Q: The target is an amidohydrolase-related domain-containing protein from Oscillospiraceae, possibly just one domain of it.

Target sequence: MIIDSHLHLPVDFPDFPSKKAALLNELKRNGVDRGIVIADSELESVIGSVRDCAELFEGSDIISIIAGISPNFEYDSQLGYCRELLERKCIAGLKVYTGHEELYCTDSCLAPVYDLAAEYNVPVLFHSGWDNAHYAAPKLLKELADSRPHNVFVYCHCYYPKLDECFEVLGKCHNVYFDTSSVADDEKLLPQIKSALEKAIHEMPRRFIFGSDFGSCLQSVHLSLAESLDISDEERELFMHGNAERVYKLRR

Starting minibinder: DEELEEIRRLFRRLAENPSREILEELARRFEGRDPRAVKALEVILRMAEAKERGGRISIGEKKTAFRTLKKAARELGLPANEIIERLQEFLA

Backbone model:
């Protein structure tokens, strides 16, 4: 079984039904059984707001939703809406777009997000690595994670391309999980990315979650990387679906 | 301005029958006139290439590029919504 835990609605289709159809077709084409779609924190978005995604995938057996949330976009009302969705078990987590927005993961204005997530036992996800990576640098997330042992955090993209630094700093934070989405996008870096992932998965097999970042990246390229990893069958089962099922509390 | 009329014509052609050639010509015509439009068209051309060959274009880059190009078409008095919708279909 394969769960892609990091999907976005594609930008390049004109309406949400066509975006949904394109996403579901991609899962089917690649043999992916379930997916998690991450909504934007903006209320009008070409990748879908929380409301857009919740409505679009209402009743889906195979798509779960992560809500985007930000102090910059109707914060109080969106916190209330996310609470309603959490009560109804309609979302599996909360995403803060550190780096895409000028928000440090340690900013005190984000405490309500972390409090809400802890109350409902769902993870908080962060964009990391790539451009503007300092907003969620590993040392900052370590500070946050150490101070909030009752929260669970998912660190998206593993501080790409500096995966070794990510794992060295955050490996000791047992409430931090690693979403490997987008890390396979540059063919030139694949050997070192593969090596870093193999080592880290052997050391921490319960802390890695497969994702592609579909919408920005090709799902097939990330599946090829995952297939290439020299890891055990048990480690592969955890990586490809078991860790995501546990962390996001996905129904079987 | 003869150059602006050519840019308007290319946008209308893009709405009627989008192609990489029209996008490339638009980028060339905006050179030296609107660097943000040039950057937006370069992102859109990379999207077309990435669909075929892979490569990452962040969601933020895609959103900014469409917004910028829409603004450029609107400033020229063109049906910007129709142009962007047709372009999105082309890239689909």
């Amino acid at each position: 079984m394969i769960i892609d835990s990091h999907l976005h609605l594609p930008v390049d289709f004109p309406d949400f039904p066509s975006k949904k159809a394109a996403l579901l077709n991609e899962l089917k084409r690649n043999g992916v059984d379930r997916g998690i779609v991450i909504a934007d924190s903006e209320l009008e978005s070409v990748i879908g707001s929380v409301r857009d995604c919740a409505e679009l995938f209402e009743g889906s057996d195979i798509i779960s939703i992560i809500a985007g949330i930000s102090p910059n976009f109707e914060y109080d009302s969106q916190l209330g809406y996310c609470r309603e969705l959490l009560e109804r078990k309609c979302i599996a987590g909360l995403k803060v777009y550190t780096g895409h927005e000028e928000l440090y993961c340690t900013d005190s204005c984000l405490a309500p997000v972390y409090d809400l997530a802890a109350e409902y036992n769902v993870p908080v996800l962060f964009h990391s690595g790539w451009d503007n990576a300092h907003y969620a640098a590993p040392k900052l997330l370590k500070e946050l994670a150490d101070s909030r042992p009752h929260n669970v955090f998912v660190y998206c993209h593993c501080y790409y391309p500096k995966l070794d630094e990510c794992f060295e700093v955050l490996g000791k934070c047992h409430n931090v999980y690693f979403d490997t989405s987008s890390v396979a996008d540059d063919e030139k870096l694949l050997p070192q990315i593969k090596s870093a992932l193999e080592k880290a998965i052997h050391e921490m097999p319960r802390r890695f979650i497969f994702g592609s970042d579909f919408g920005s990246c090709l799902q097939s390229v990330h599946l090829s990387l995952a297939e290439s990893l020299d890891i055990s069958d048990e480690e592969r089962e955890l990586f490809m679906h078991g860790n995501a099922e546990r962390v996001y509390k996905l129904r079987r | 301005d003869e150059e602006l009329e050519e840019i308007r014509r290319l946008f209308r052609r893009l709405a009627e029958n989008p192609s990489r050639e029209i996008l490339e010509e638009l980028a060339r015509r905006f050179e030296g006139r609107d660097p943000r439009a040039v950057k937006a068209l370069e992102v859109i051309l990379r999207m077309a290439e990435a669909k075929e060959r892979g490569g990452r274009i962040s969601i933020g880059e895609k959103k900014t590029a469409f917004r910028t190009l829409k603004k450029a078409a609107r400033e020229l008095g063109l049906p910007a919504n129709e142009i962007i919708e047709r372009l999105q279909e082309f890239l689909a």

Where does the binder sit?

A: On a site made mostly of loops. Binder R56 lies against target W130 and forms a salt bridge with D213. From the binder's fourth helix, I59 meets target H8 and I47, K62 and F66 rest on target V11, and K63 pairs with target D40 and E42. The binder's C-terminal end runs along target V11 to P14. Every structure and binding effect described here is computed, not measured.

Q: What happens with the first candidate, E89->V and L91->H?

A: Predicted binding is reduced, so the start remains the working design. In the binder's fifth helix, E89 rests against target P14 and L91 grazes target D12. The candidate cannot be placed on the target with confidence, so its contacts offer no explanation.

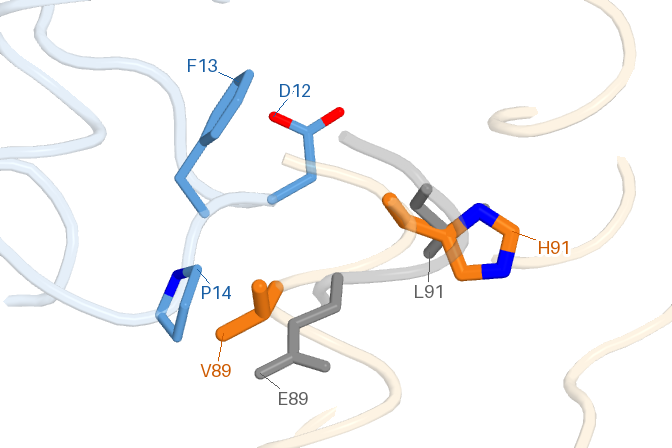
E89->V and L91->H are overlaid on the earlier pose near target D12, F13 and P14, with old side chains gray, new ones orange and target residues blue. The close-ups each come from a single predicted structure, whose polar contacts are dashed; the discussion ignores those that don't recur across predictions.

Q: What about S58->D?

A: Predicted affinity is much higher, and this becomes the working design. The loop serine only brushes target S216, whereas aspartate hydrogen-bonds to target H100. Nearby, binder I57 gains a backbone hydrogen bond with target S216, and binder R56 bonds to target S182. The carboxylate probably anchors the whole loop, outweighing its closeness to the negative target D213.

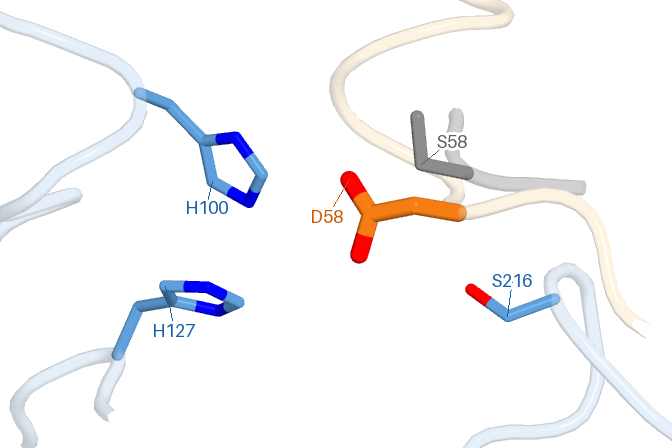
S58->D is shown with target H100, H127 and S216.

Q: How does I59->Y with L91->M fare?

A: It is predicted to bind much worse and is dropped. Tyrosine keeps target H8 and I47 but trades G215 for Y97 and H100, while methionine makes no lasting contact. Binder K63 also stops resting against target D40. The large ring may crowd its neighbours, though the changes are not separated.

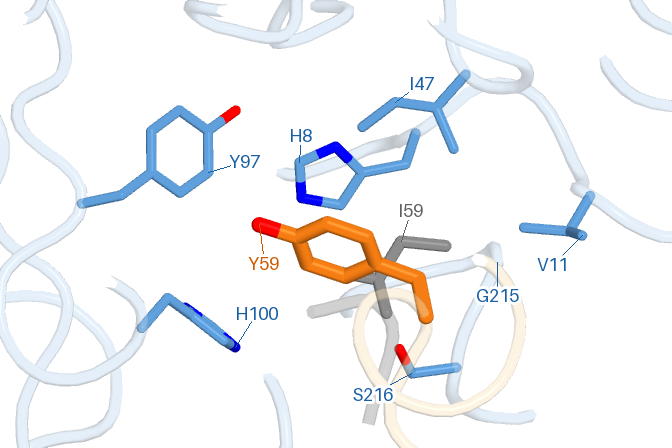
I59->Y is shown among target H8, I47, Y97, H100 and G215.

Q: And G55->F?

A: Predicted binding is essentially unchanged, so glycine stays. Either residue at this loop position only skims target S216, and the ring apparently finds no surface to cover.

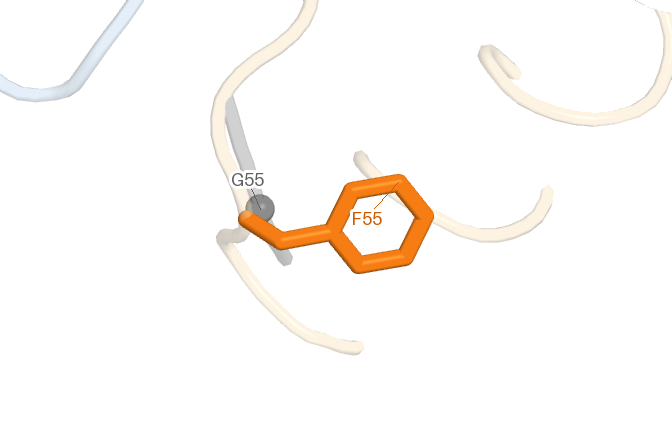
G55->F is shown with no target residue near enough to draw.

Q: What comes of K70->R with A92->Q?

A: Predicted binding is improved, and both changes join the working design. In the fourth helix, lysine's salt bridge to target E44 gives way to arginine lying against that residue. At the binder's tip, glutamine keeps alanine's contact with target F13 but lacks its backbone bond to target D12. Binder E85 also reaches target P14. Longer side chains may cover more surface, but the contacts do not clearly explain the gain, and neither change can be credited alone.

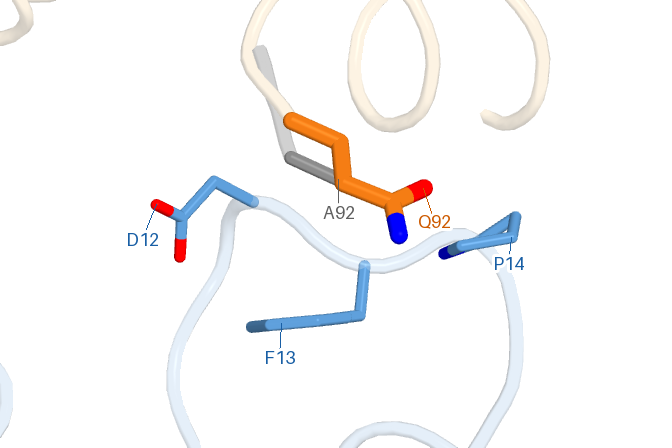
A92->Q is shown beside target D12, F13 and P14.

Q: What do K63->H and R70->I do?

A: Predicted affinity is much lower, and neither is kept. Binder K63 forms a salt bridge with target D40 and lies against I47 and Y97. Histidine, shorter and mostly uncharged, touches target S45 and V46 instead, while isoleucine loses target E44. Removing positive charge opposite this acidic loop is a likely cause.

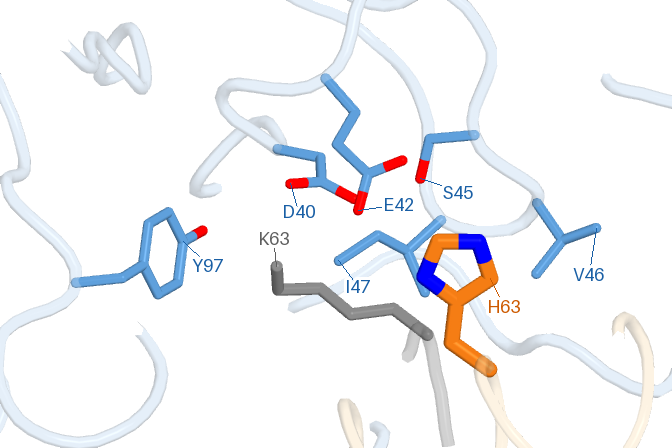
K63->H is shown with target D40, S45, V46, I47 and Y97.

Q: How about E85->D?

A: Predicted affinity is about the same, and the working design keeps glutamate. The shorter side chain in the fifth helix hardly reaches target P14, suggesting that this contact contributes little.

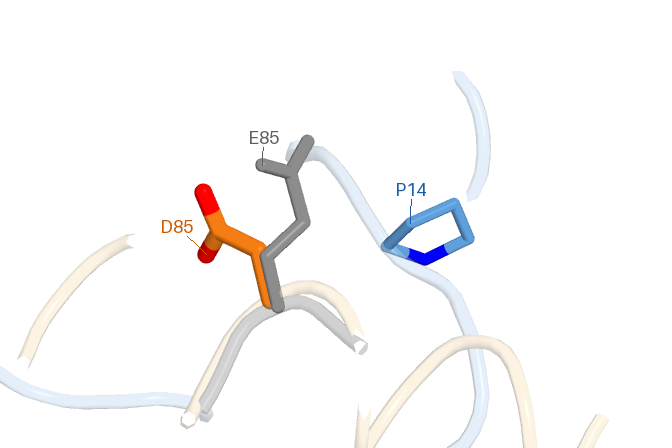
E85->D is shown next to target P14.

Q: What happens with R56->H and I59->S?

A: This candidate is predicted to bind much worse and is set aside. Histidine still touches target W130 and hydrogen-bonds to D185 and S216, but lacks arginine's salt bridge to target D213. Serine adds hydrogen bonds to target G215 and S216 while giving up the nonpolar contact with I47. Binder I57 loses its backbone bond too. The new polar contacts seem unable to replace a charge pair and a hydrophobic fit.

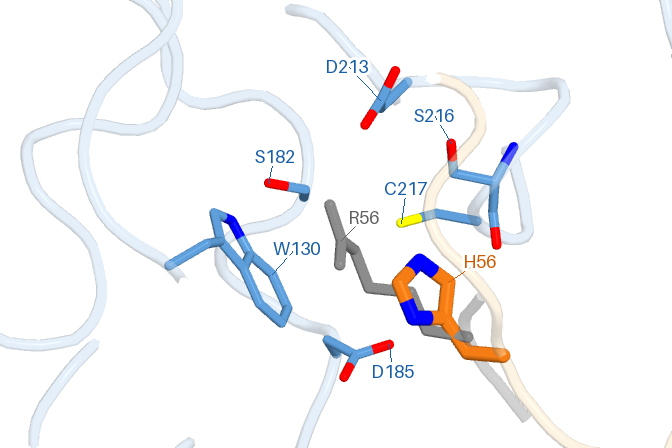
R56->H is shown among target W130, S182, D185, D213 and S216.

Q: And E85->M together with Q88->N?

A: Predicted binding is greatly reduced, so the working design stands. Binder Q88, in the fifth helix, hydrogen-bonds to target K19 and touches V46. Neither new residue holds a contact, and the binder adopts a different pose. Asparagine may be too short to do glutamine's job, although methionine could share the blame.

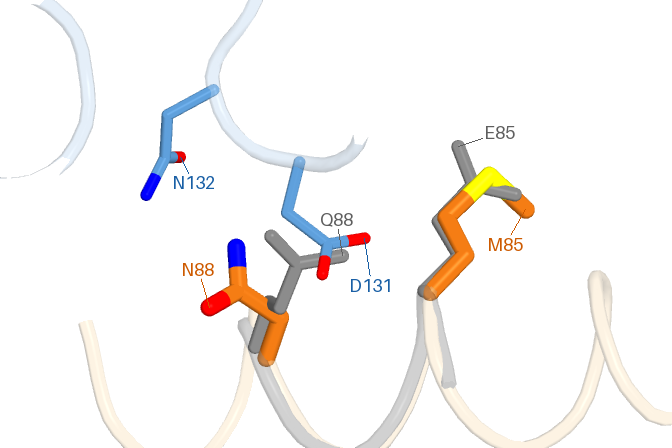
Q88->N and E85->M are shown near target D131 and N132, with the old binder overlaid on the new pose.

Q: How does F66->A with R70->Y turn out?

A: Predicted affinity is far lower, and both are discarded. Phenylalanine covers target V11 and V46, whereas alanine scarcely reaches V11. Tyrosine loses arginine's contact with target E44, and binder K63 no longer rests on target D40 and I47. Uncovering the valines plausibly accounts for part of the loss.

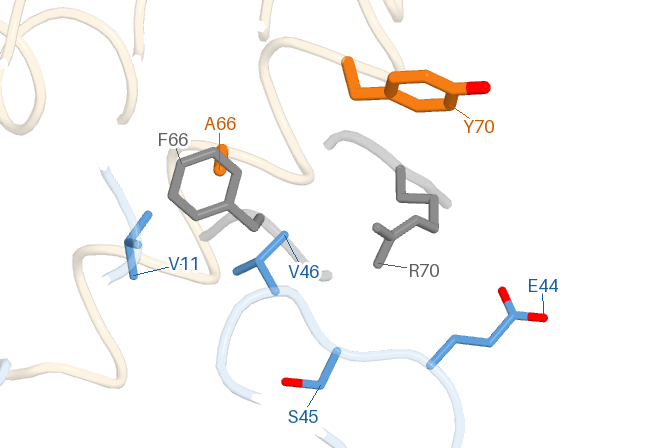
F66->A and R70->Y are shown with target V11, E44, S45 and V46.

Q: What about K62->M and Q92->D?

A: The pair is predicted to bind worse and is not carried forward. Methionine still meets target V11 but cannot donate lysine's hydrogen bond to the target G215 backbone. Aspartate keeps target F13 but puts negative charge near target D12. Either could matter, as could the lost backbone bond between binder I57 and target S216.

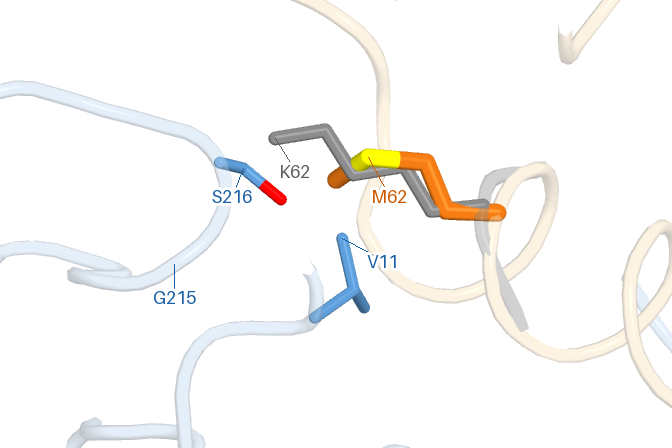
K62->M is shown with target V11, G215 and S216.

Q: What does F66->W do?

A: Predicted binding is sharply reduced, so phenylalanine stays. Tryptophan touches the same target V11 and V46, but binder Q88 leaves target K19 and V46 and bonds to the V11 backbone instead. The bulkier ring may disturb how the neighbouring fifth helix sits, since its own contacts do not explain the loss.

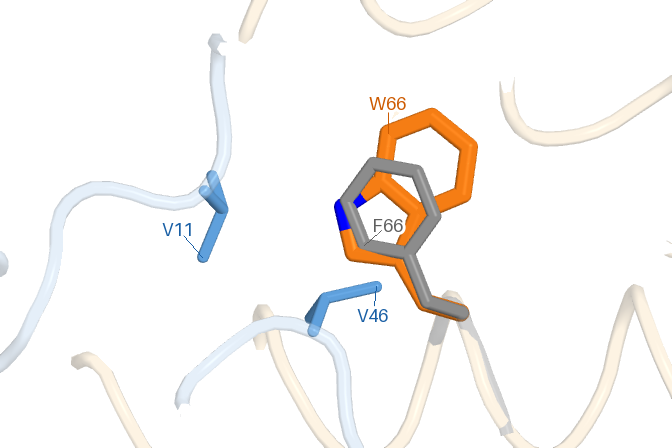
F66->W is shown against target V11 and V46.

Q: And I59->Y paired with R74->N?

A: It is predicted to bind far worse, leaving the working design as it is. Tyrosine again reaches target Y97 and H100, now losing H8 as well as G215. Further along the fourth helix, asparagine gives up arginine's salt bridge to target E44. Both candidates with this tyrosine also disturb binder K63, which casts suspicion on the ring without isolating it.

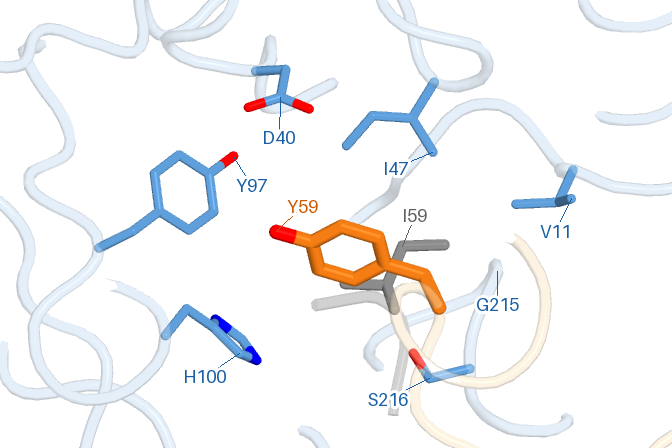
I59->Y is shown among target D40, I47, Y97, H100 and S216.

Q: What happens with E89->V alone?

A: Predicted binding is about level, and the change is not adopted. Valine rests on target P14 just as glutamate does. This hints that L91->H, or the combination, caused the first candidate's loss, though the working design has changed since then.

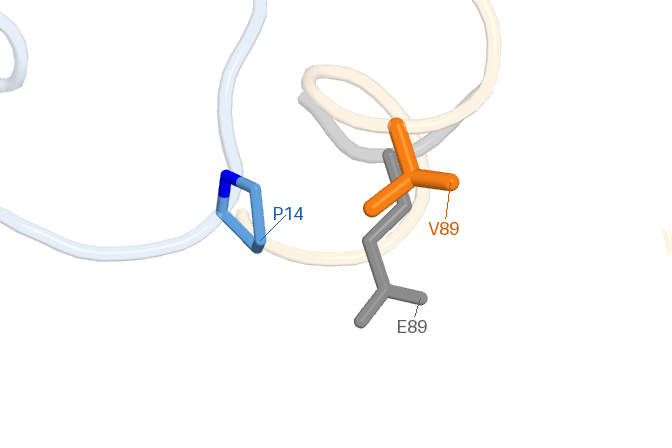
E89->V is shown beside target P14.

Q: How do K51->F and F66->L fare?

A: Predicted affinity is lower, and neither is retained. Position 51, in the binder's third helix, holds no stable contact with either side chain. Leucine keeps target V11 but loses V46, while binder R67 and R70 stop resting against target E42 and E44. Leucine is probably too small to span the valines.

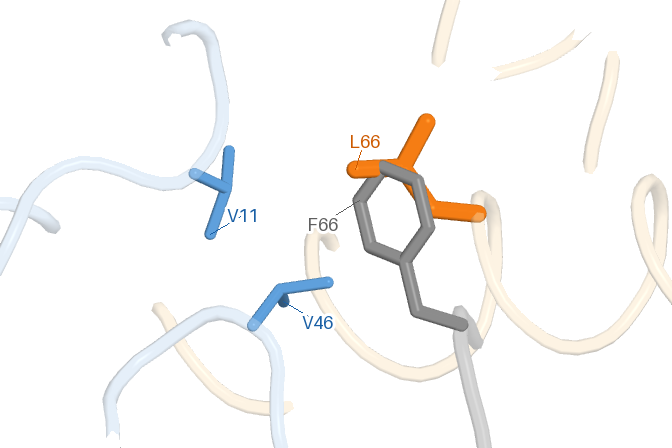
F66->L is shown with target V11 and V46.

Q: Which design comes out best overall?

A: The one carrying S58->D, K70->R and A92->Q. It is predicted to bind much better than the start, with a confidently modelled interface.

Final sequence: DEELEEIRRLFRRLAENPSREILEELARRFEGRDPRAVKALEVILRMAEAKERGGRIDIGEKKTAFRTLRKAARELGLPANEIIERLQEFLQ

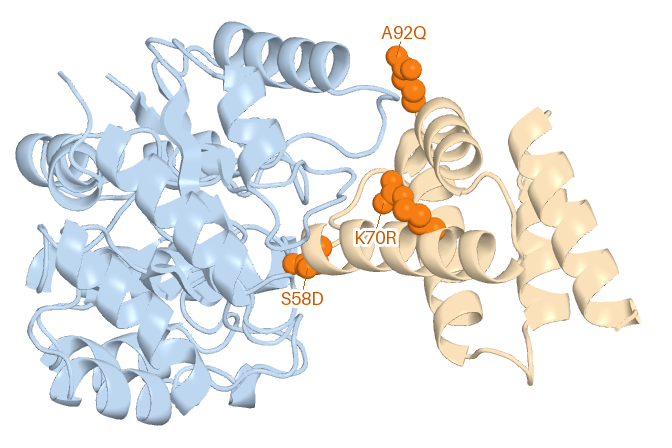
The whole final complex is shown with the target pale blue, the binder pale orange and the side chains that differ from the start as orange spheres.

Q: What does this target want from a binder?

A: The predictions favor a loop anchored by aspartate at binder position 58, bonding to target H100, which is the clearest single gain. They also favor phenylalanine at 66 across target V11 and V46. Tryptophan there is predicted to bind much worse, and smaller residues appear only in paired changes that lose ground.

The other preferences rest on paired changes and are less certain. They point to arginine at binder 56 for target D213, a compact hydrophobic isoleucine at 59 for target I47, lysine at 62 for the target G215 backbone, and glutamine at 88 for target K19. Long, positive side chains along the fourth helix, at 63, 70 and 74, suit the target's acidic loop from D40 to E44, and arginine at 70 is favored together with glutamine at 92.

The predictions argue against removing those charges, resizing binder 59 or 66, or trading hydrophobic contact for extra hydrogen bonds. The single changes at binder 55, 85 and 89 make little difference.